Engineer: The target is a putative Streptomyces nuclease of the restriction endonuclease-like (RecB) superfamily, possibly just one domain of it: MNEKIAAEAAAVVPAQASGLPPGFHEMVDDLKSIVRGAHVRAQLKVNTEMIRMYWEIGRTILEKQGEERWGTKVIDRIATELRTEFPGQRGFSSRNVRYMQQFARTWVEQIGQQLVAQLPWGHIIALR

The starting design is a 67-residue minibinder: QSFRPLARTLRRILRKMGVTSRPKIRKIRRPLRKIWRVQQNDNDEEEEDEEAEEAEDAAEDAEEEEQ

Folding the sequences together gives this model.
């Protein structure tokens, strides 16, 4: 009799509530939110630094090639060298290196190199 | 992780810098969208599709109007 009444009360309230402090499950949910929030913020910071790195790679390629436009062979070799040095890192395909170069070219042409250097990169990427 | 919040922030900053032309904003935004996809590993093997890019441009423009 008493166990069936407790079982019905447990169906309305989480089963562990009777064996745990009041508000235990809500507190654990808050902890999970803290952990998820920290993971999101850490990922946004990584995204910011990686996109800044892609910008710097593209800008460096443009500056070093100067008037000598580098073709597919040179870009492919750059990609190979990056993948060889950083084998655990994704994103260094030849196509992606060309995207980095185009990213830098377009932003320098449309915004201007000095103004791009002044952009609030952390604010742009972090989105807060 | 959606590119749309980044597109909104970029537009706001560009407008403060005096860049208000929709074609110019699109031209600046597209390379950043592609680089963002590199970071998200979304497009490593895909061919470029102009029709898809125009659709994303239109969607990003419409969301900015809602702000």
């Amino acid at each position: 009799m008493n166990e069936k009444i407790a079982a019905e009360a447990a169906a309305v309230v989480p089963a562990q509530a009777s064996g745990l402090p009041p508000g235990f499950h809500e507190m654990v949910d808050d902890l999970k939110s803290i952990v998820r929030g920290a993971h999101v913020r850490a990922q946004l910071k990584v995204n910011t630094e990686m996109i800044r790195m892609y910008w710097e790679i593209g800008r460096t390629i443009l500056e070093k090639q100067g008037e000598e436009r580098w073709g597919t062979k040179v870009i492919d070799r750059i990609a190979t060298e990056l993948r060889t040095e950083f084998p655990g890192q994704r994103g260094f395909s030849s196509r992606n290196v060309r995207y980095m170069q185009q990213f830098a070219r377009t932003w320098v042409e449309q915004i201007g190199q000095q103004l791009v250097a002044q952009l609030p990169w952390g604010h742009i990427i972090a989105l807060r | 992780q959606s590119f749309r919040p980044l597109a909104r922030t970029l537009r706001r900053i560009l407008r403060k810098m005096g860049v208000t032309s929709r074609p110019k904003i699109r031209k600046i935004r597209r390379p950043l969208r592609k680089i963002w996809r590199v970071q998200q590993n979304d497009n490593d093997e895909e061919e470029e599709d102009e029709e898809a890019e125009e659709a994303e441009d239109a969607a990003e423009d419409a969301e900015e109007e809602e702000q």

Where do they meet?

Analyst: Two binder helices lie against a largely helical, hydrophobic target surface that includes Ile51, Tyr54, Phe103, Trp107, Ile111 and Ile124, with polar residues such as Arg95 and Gln110 alongside. Every structure and binding outcome here comes from computation, not from experiment.

Engineer: The first trial on the binder is p.Ile35Thr/p.Glu45Arg. Ile35, in helix 2, rests against target Ile51, Tyr54, Tyr99, Met100 and Phe103, while loop residue Glu45 makes a backbone hydrogen bond to target Arg95. What happens?

Analyst: Predicted binding is greatly reduced, and no reliable bound arrangement emerges. Small, polar threonine probably suits that hydrophobic cluster poorly, though the charge reversal could also contribute. The start remains the running best.

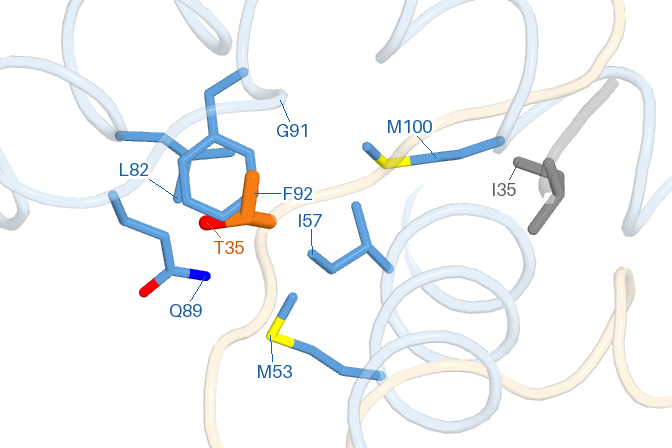
The p.Ile35Thr site is overlaid on the earlier pose near target Met53, Phe92 and Met100, with the old side chain gray, the new one orange and target residues blue. These views use one predicted model apiece and draw its polar contacts as dashes; only those that persist from model to model count as bonds in the text.

Engineer: What about p.Ile28Gln? In helix 2, Ile28 contacts target Trp107, Gln110 and Ile111, with a backbone hydrogen bond to Trp107.

Analyst: Predicted binding is far weaker. The binder cannot be placed with confidence, plausibly because burying a polar amide against tryptophan and isoleucine is costly.

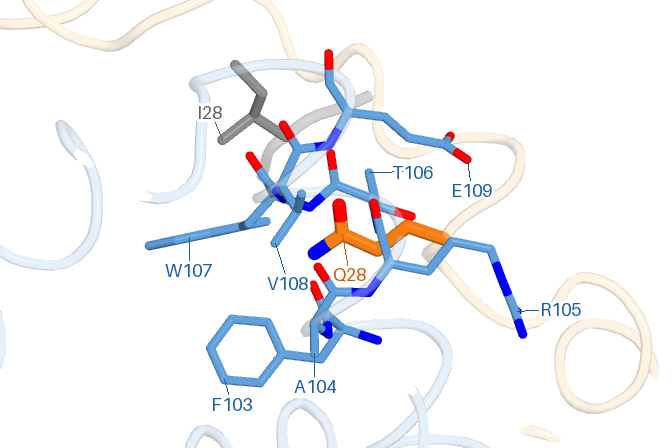
The p.Ile28Gln site is overlaid on the earlier pose near target Phe103, Thr106 and Trp107.

Engineer: And p.Leu14Asn, where the helix 1 leucine touches target Ile111?

Analyst: This is predicted to diminish binding sharply, leaving no dependable pose. Asparagine is polar and a poor helix former, so it may undermine both the contact and the helix.

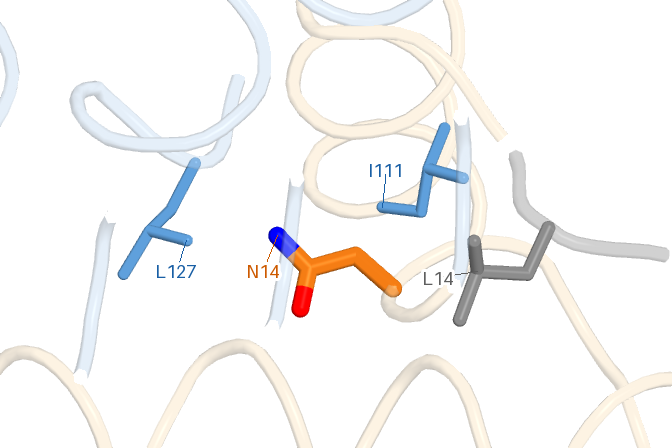
The p.Leu14Asn site is overlaid on the earlier pose with target Ile111 and Leu127.

Engineer: In p.Lys34Tyr/p.Asn43Leu, Lys34 of helix 2 lies against target Tyr99, and loop residue Asn43 only grazes target Arg95, Asn96 and Tyr99. How does the pair fare?

Analyst: Predicted binding is reduced. Tyr34 keeps target Tyr99 and hydrogen bonds to Asn96, while Leu43 has no lasting partner. Binder Leu32 trades target Phe103 for Ile51, binder Val38 loses Tyr54, and binder Asp44 loses its backbone bond to Arg95. Those losses may outweigh the new bond.

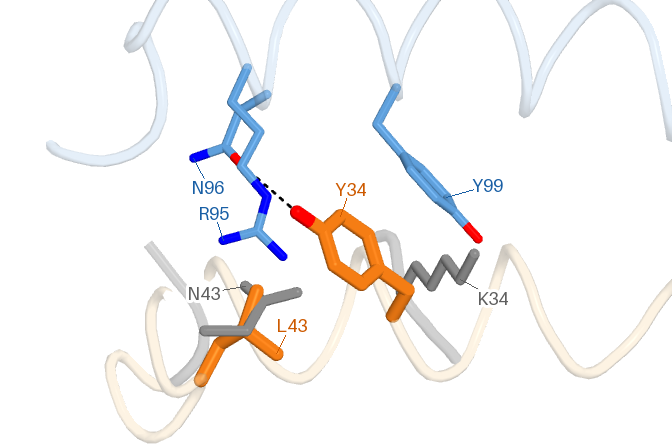
The p.Lys34Tyr/p.Asn43Leu mutations appear with target Arg95, Asn96 and Tyr99.

Engineer: What does p.Ile28Pro do at the isoleucine beside target Trp107, Gln110 and Ile111?

Analyst: It leaves predicted binding much weaker, with no trustworthy placement. Proline can distort the helix and, like glutamine, probably fails to reproduce isoleucine's packing.

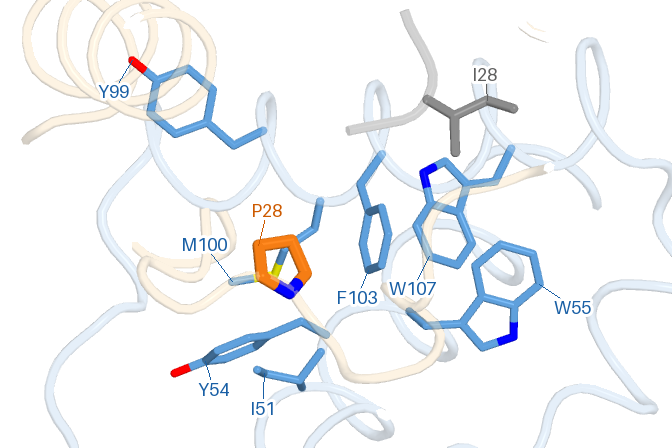
The p.Ile28Pro site is overlaid on the earlier pose near target Tyr54, Phe103 and Trp107.

Engineer: How about p.Leu6Met? Leu6, in helix 1, touches target Ile124 and Ile125.

Analyst: Predicted binding is improved, and this becomes the running best. The binder shifts, placing Met6 against target Asn47, Met50 and Ile51, and Thr9 against target Leu44, Asn47 and Thr48. Binder Pro5, Ile13 and Leu14 give up target Leu127, Pro120 and Ile111, respectively. Flexible methionine may let helix 1 settle more snugly on this neighboring surface.

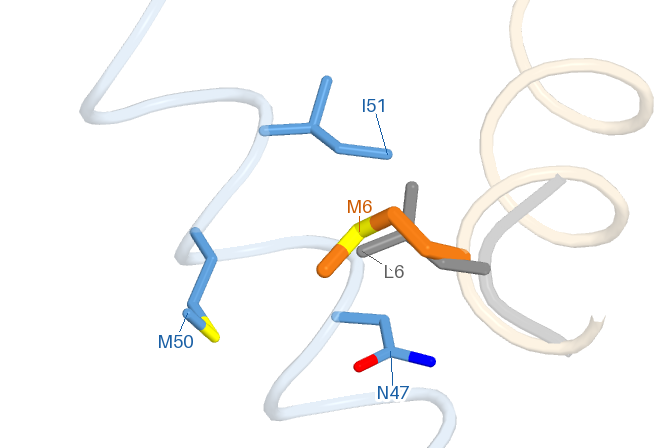
The p.Leu6Met site, with the old binder overlaid on the new pose, appears beside target Asn47, Met50 and Ile51.

Engineer: From there comes p.Pro5Gln/p.Val38Ser. Pro5 in helix 1 now brushes target Asn47, and Val38 in helix 2 meets target Asn96 and Tyr99. What follows?

Analyst: Predicted binding is essentially unchanged, so neither is kept. Gln5 skims target Gln43 and Asn47, and Ser38 retains only Tyr99. Binder Ile35 loses its backbone bond to target Asn96, and binder Gln39 its contact with Arg90, suggesting some tolerance at this edge.

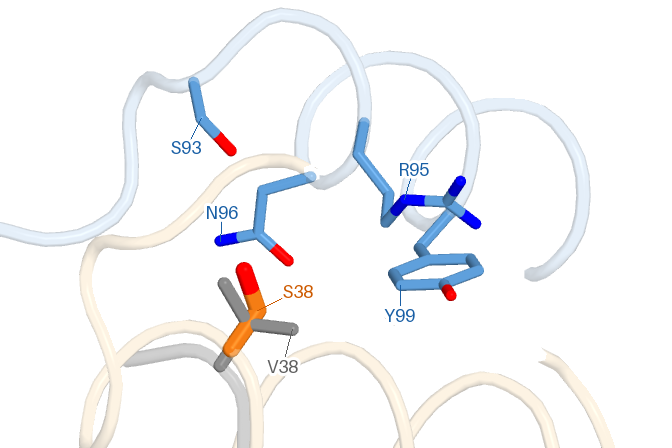
The p.Val38Ser mutation appears with target Ser93, Arg95, Asn96 and Tyr99.

Engineer: And p.Pro31Val/p.Asn41Ala, both in helix 2? Pro31 contacts target Gln102 and Phe103, while Asn41 has no consistent target partner.

Analyst: The pair is predicted to boost binding and joins the running best. Val31 touches the same residues, Ala41 stays unengaged, and binder Met6 loses target Met50. The contacts do not explain the gain. Both replacements suit a helix better than the originals, which may help, but their effects cannot be separated.

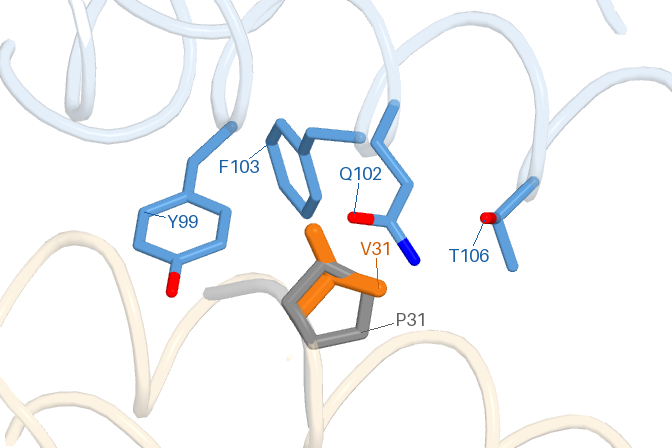
The p.Pro31Val mutation appears with target Tyr99, Gln102, Phe103 and Thr106.

Engineer: What of p.Met17Leu/p.Val38Ile? Met17, in helix 1, nestles among target Trp107, Ile111, Leu115, Leu119 and Pro120, and Val38 meets target Asn96 and Tyr99.

Analyst: Predicted binding stays about level, and the running best stands. Leu17 touches target Leu115, Gln118 and Leu119, while Ile38 adds Arg95. Binder Ile13 and Lys16 gain target Trp107 and Ile124, respectively, and binder Leu10 loses Ile51. The gains and losses may cancel.

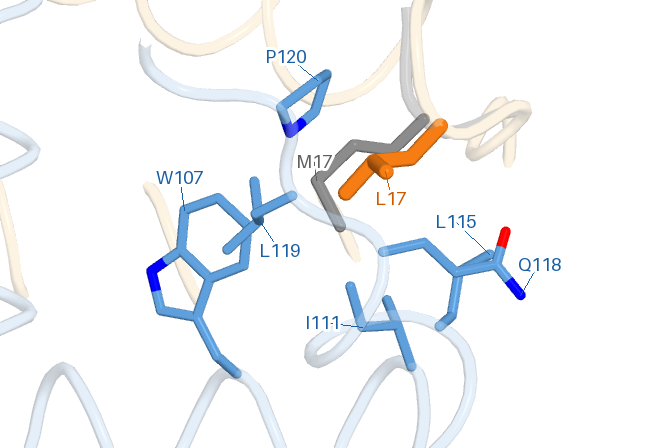
The p.Met17Leu mutation appears with target Trp107, Leu115, Gln118 and Leu119.

Engineer: Binder Lys24, in helix 2, lies along target Gln110 and hydrogen bonds to its backbone. How does p.Lys24Tyr do?

Analyst: Predicted binding is weaker. Tyr24 still touches Gln110 but lacks the hydrogen bond, although binder Met6 regains target Met50. Lysine's flexible reach and terminal amine probably suit that backbone better than a stiff ring does.

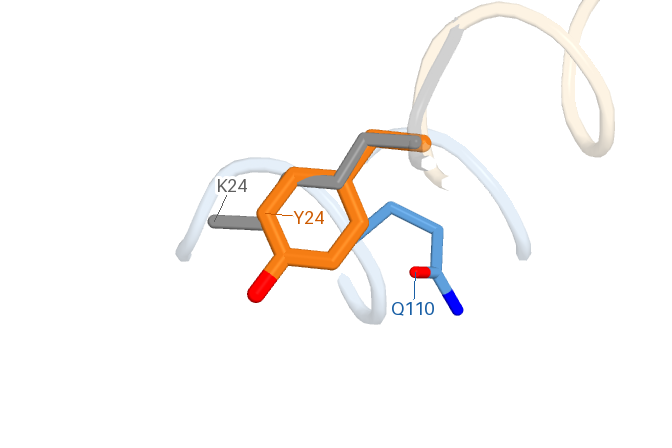
The p.Lys24Tyr mutation appears beside target Gln110.

Engineer: In p.Val38Ile/p.Asp42Gly, Val38 starts against target Asn96 and Tyr99, and loop residue Asp42 forms a salt bridge with target Arg90. What is the result?

Analyst: Together they are predicted to diminish binding. Gly42 loses the bridge, while Ile38 adds target Arg95. Binder Met6 and Ile13 gain target Met50 and Trp107, and binder Arg12 bonds to the backbone of Ile124. Since Ile38 is tolerated in another pairing, the lost charge pair or a looser loop is the likelier cause.

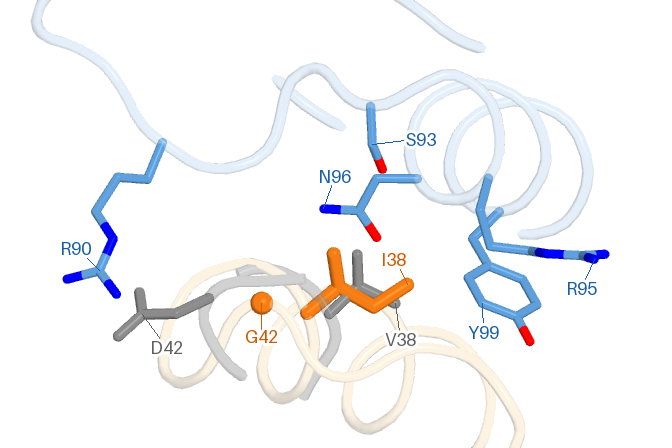
The p.Val38Ile/p.Asp42Gly mutations appear with target Arg90, Arg95, Asn96 and Tyr99.

Engineer: What about p.Pro5Leu, at the proline that just brushes target Asn47?

Analyst: There is no clear change in predicted binding, and proline stays. Leu5 reaches target Gln43 and Leu44, while binder Arg8 gains Leu44 and binder Ile13 gains Trp107. Packing at this end of the helix may be too exposed to add much.

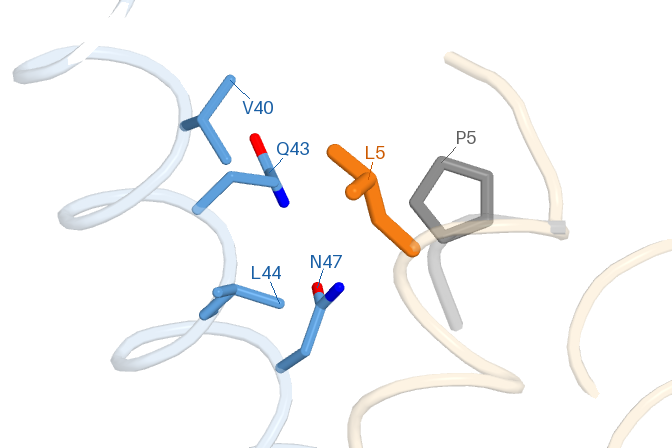
The p.Pro5Leu mutation appears with target Val40, Gln43, Leu44 and Asn47.

Engineer: And p.Val19Ile, where the loop valine touches target Ile111?

Analyst: Predicted binding is about the same, so valine remains. Ile19 keeps that partner, and its extra carbon apparently adds little.

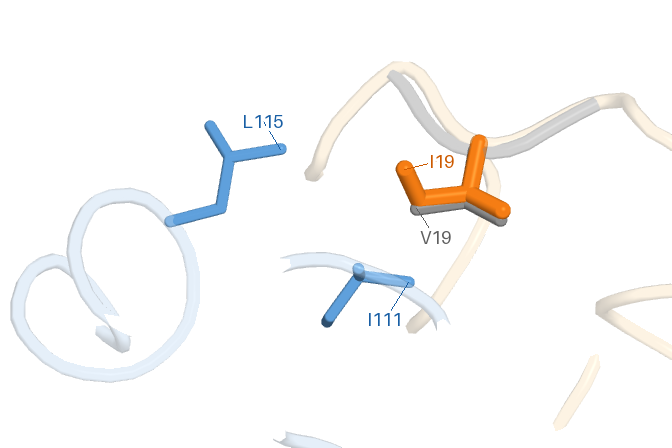
The p.Val19Ile mutation appears with target Ile111 and Leu115.

Engineer: Binder Arg12, in helix 1, leans on target Leu44. What does p.Arg12Trp do?

Analyst: It leaves predicted binding roughly unchanged and is not carried forward. Trp12 has no persistent target contact, while binder Ile13 and Asp42 gain packing against target Trp107 and Arg90. The arginine's contact seems dispensable.

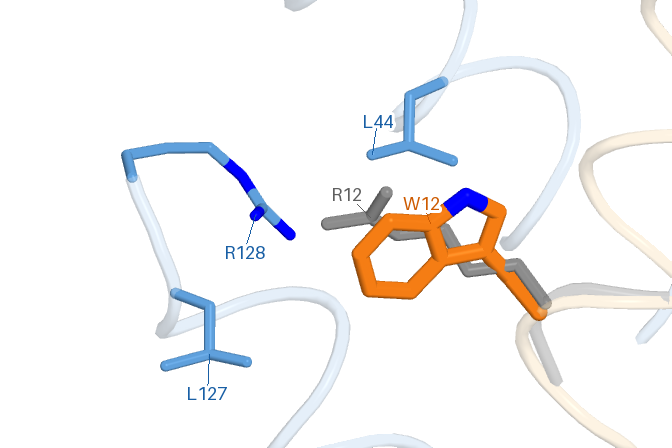
The p.Arg12Trp mutation appears with target Leu44, Leu127 and Arg128.

Engineer: How does p.Ile28Leu/p.Asp42Gly fare? Ile28 now sits against target Phe103, Thr106, Trp107 and Gln110, and Asp42 pairs with target Arg90.

Analyst: Predicted binding is reduced. Leu28 exchanges target Gln110 for Ile111, Gly42 hardly reaches Arg90, and binder Lys16 gains target His123 and Ile124. Both trials containing Gly42 fall behind, which points toward the salt bridge, but leucine's different shape could matter too.

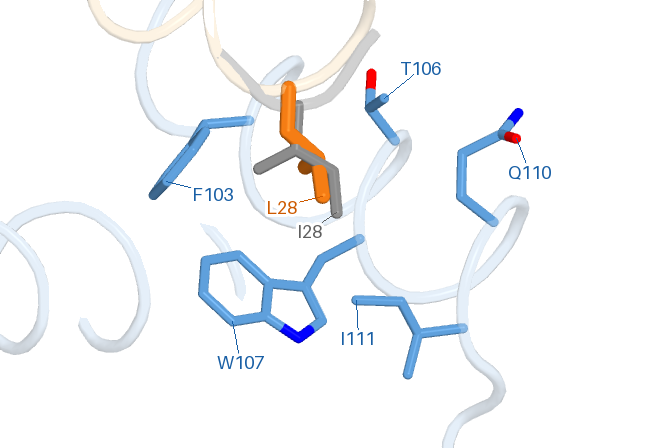
The p.Ile28Leu mutation appears with target Phe103, Thr106, Trp107, Gln110 and Ile111.

Engineer: What about p.Lys27Arg, at a helix 2 lysine resting on target Gln110?

Analyst: Predicted binding holds about steady, and lysine is retained. Arg27 keeps the contact and adds a hydrogen bond to Gln110, which may merely replace bonds to water.

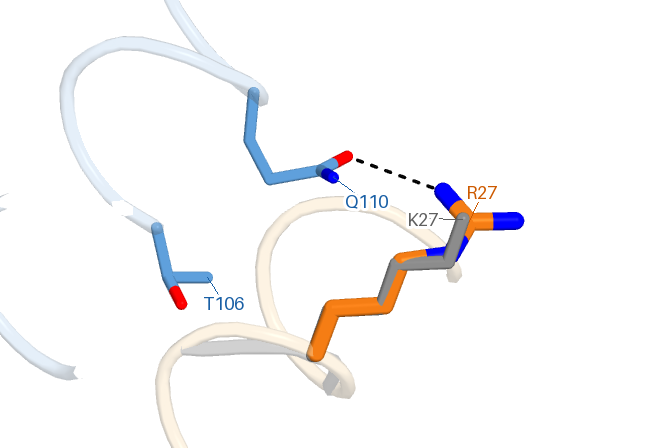
The p.Lys27Arg mutation appears with target Thr106 and Gln110.

Engineer: And p.Lys24Phe, at the lysine bonded to the backbone of target Gln110?

Analyst: Predicted binding is far weaker. The pose moves, and Phe24 touches target Thr106 and Gln110 without the hydrogen bond. Binder Lys27 and Ile28 lose Gln110, and binder Ile35 loses its backbone bond to Asn96. As with tyrosine, a polar anchor seems to be missing, and the displacement may explain the larger penalty.

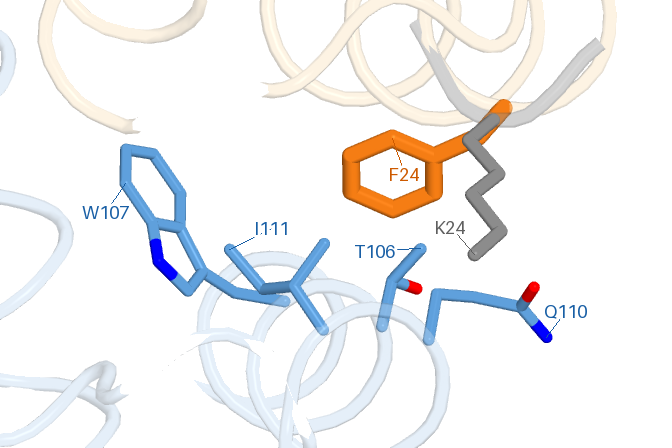
The p.Lys24Phe mutation appears with target Thr106, Trp107, Gln110 and Ile111.

Engineer: Which design is best overall?

Analyst: The one carrying p.Leu6Met/p.Pro31Val/p.Asn41Ala, with a confidently modelled interface and far stronger predicted binding than the start: QSFRPMARTLRRILRKMGVTSRPKIRKIRRVLRKIWRVQQADNDEEEEDEEAEEAEDAAEDAEEEEQ

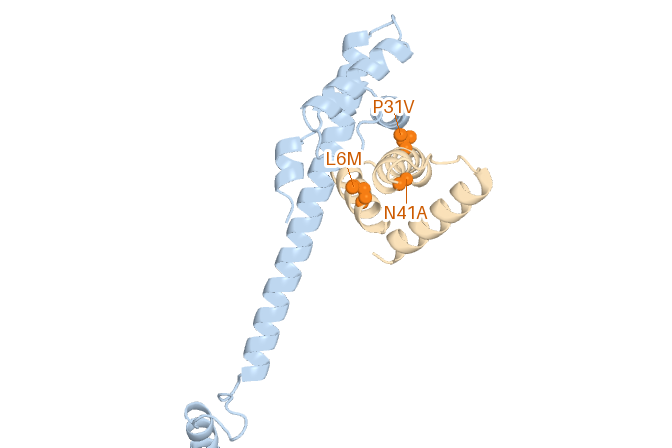
The whole final complex shows the target in pale blue and the binder in pale orange, with side chains that differ from the start as orange spheres.

Engineer: What does this target want from a binder?

Analyst: The predictions favor a hydrophobic face spanning both binder helices. On helix 1, Met6 meets target Asn47 and Ile51, and Leu14 meets target Trp107. On helix 2, Ile28, Leu32 and Ile35 cover the target's aromatic patch of Tyr54, Tyr99, Phe103 and Trp107, and Val31 with Ala41 is favored as a pair. Around that core, they favor lysine at binder position 24 for the backbone of target Gln110, and probably an acidic residue at 42 for target Arg90.

They disfavor polar replacements at binder positions 14 and 28, proline at 28 and aromatic rings at 24. Threonine at 35 and glycine at 42 also look unfavorable, though neither appears alone. Positions 5, 12, 19 and 27 tolerate the substitutions tried, but extra contacts there bring no clear gain in predicted binding.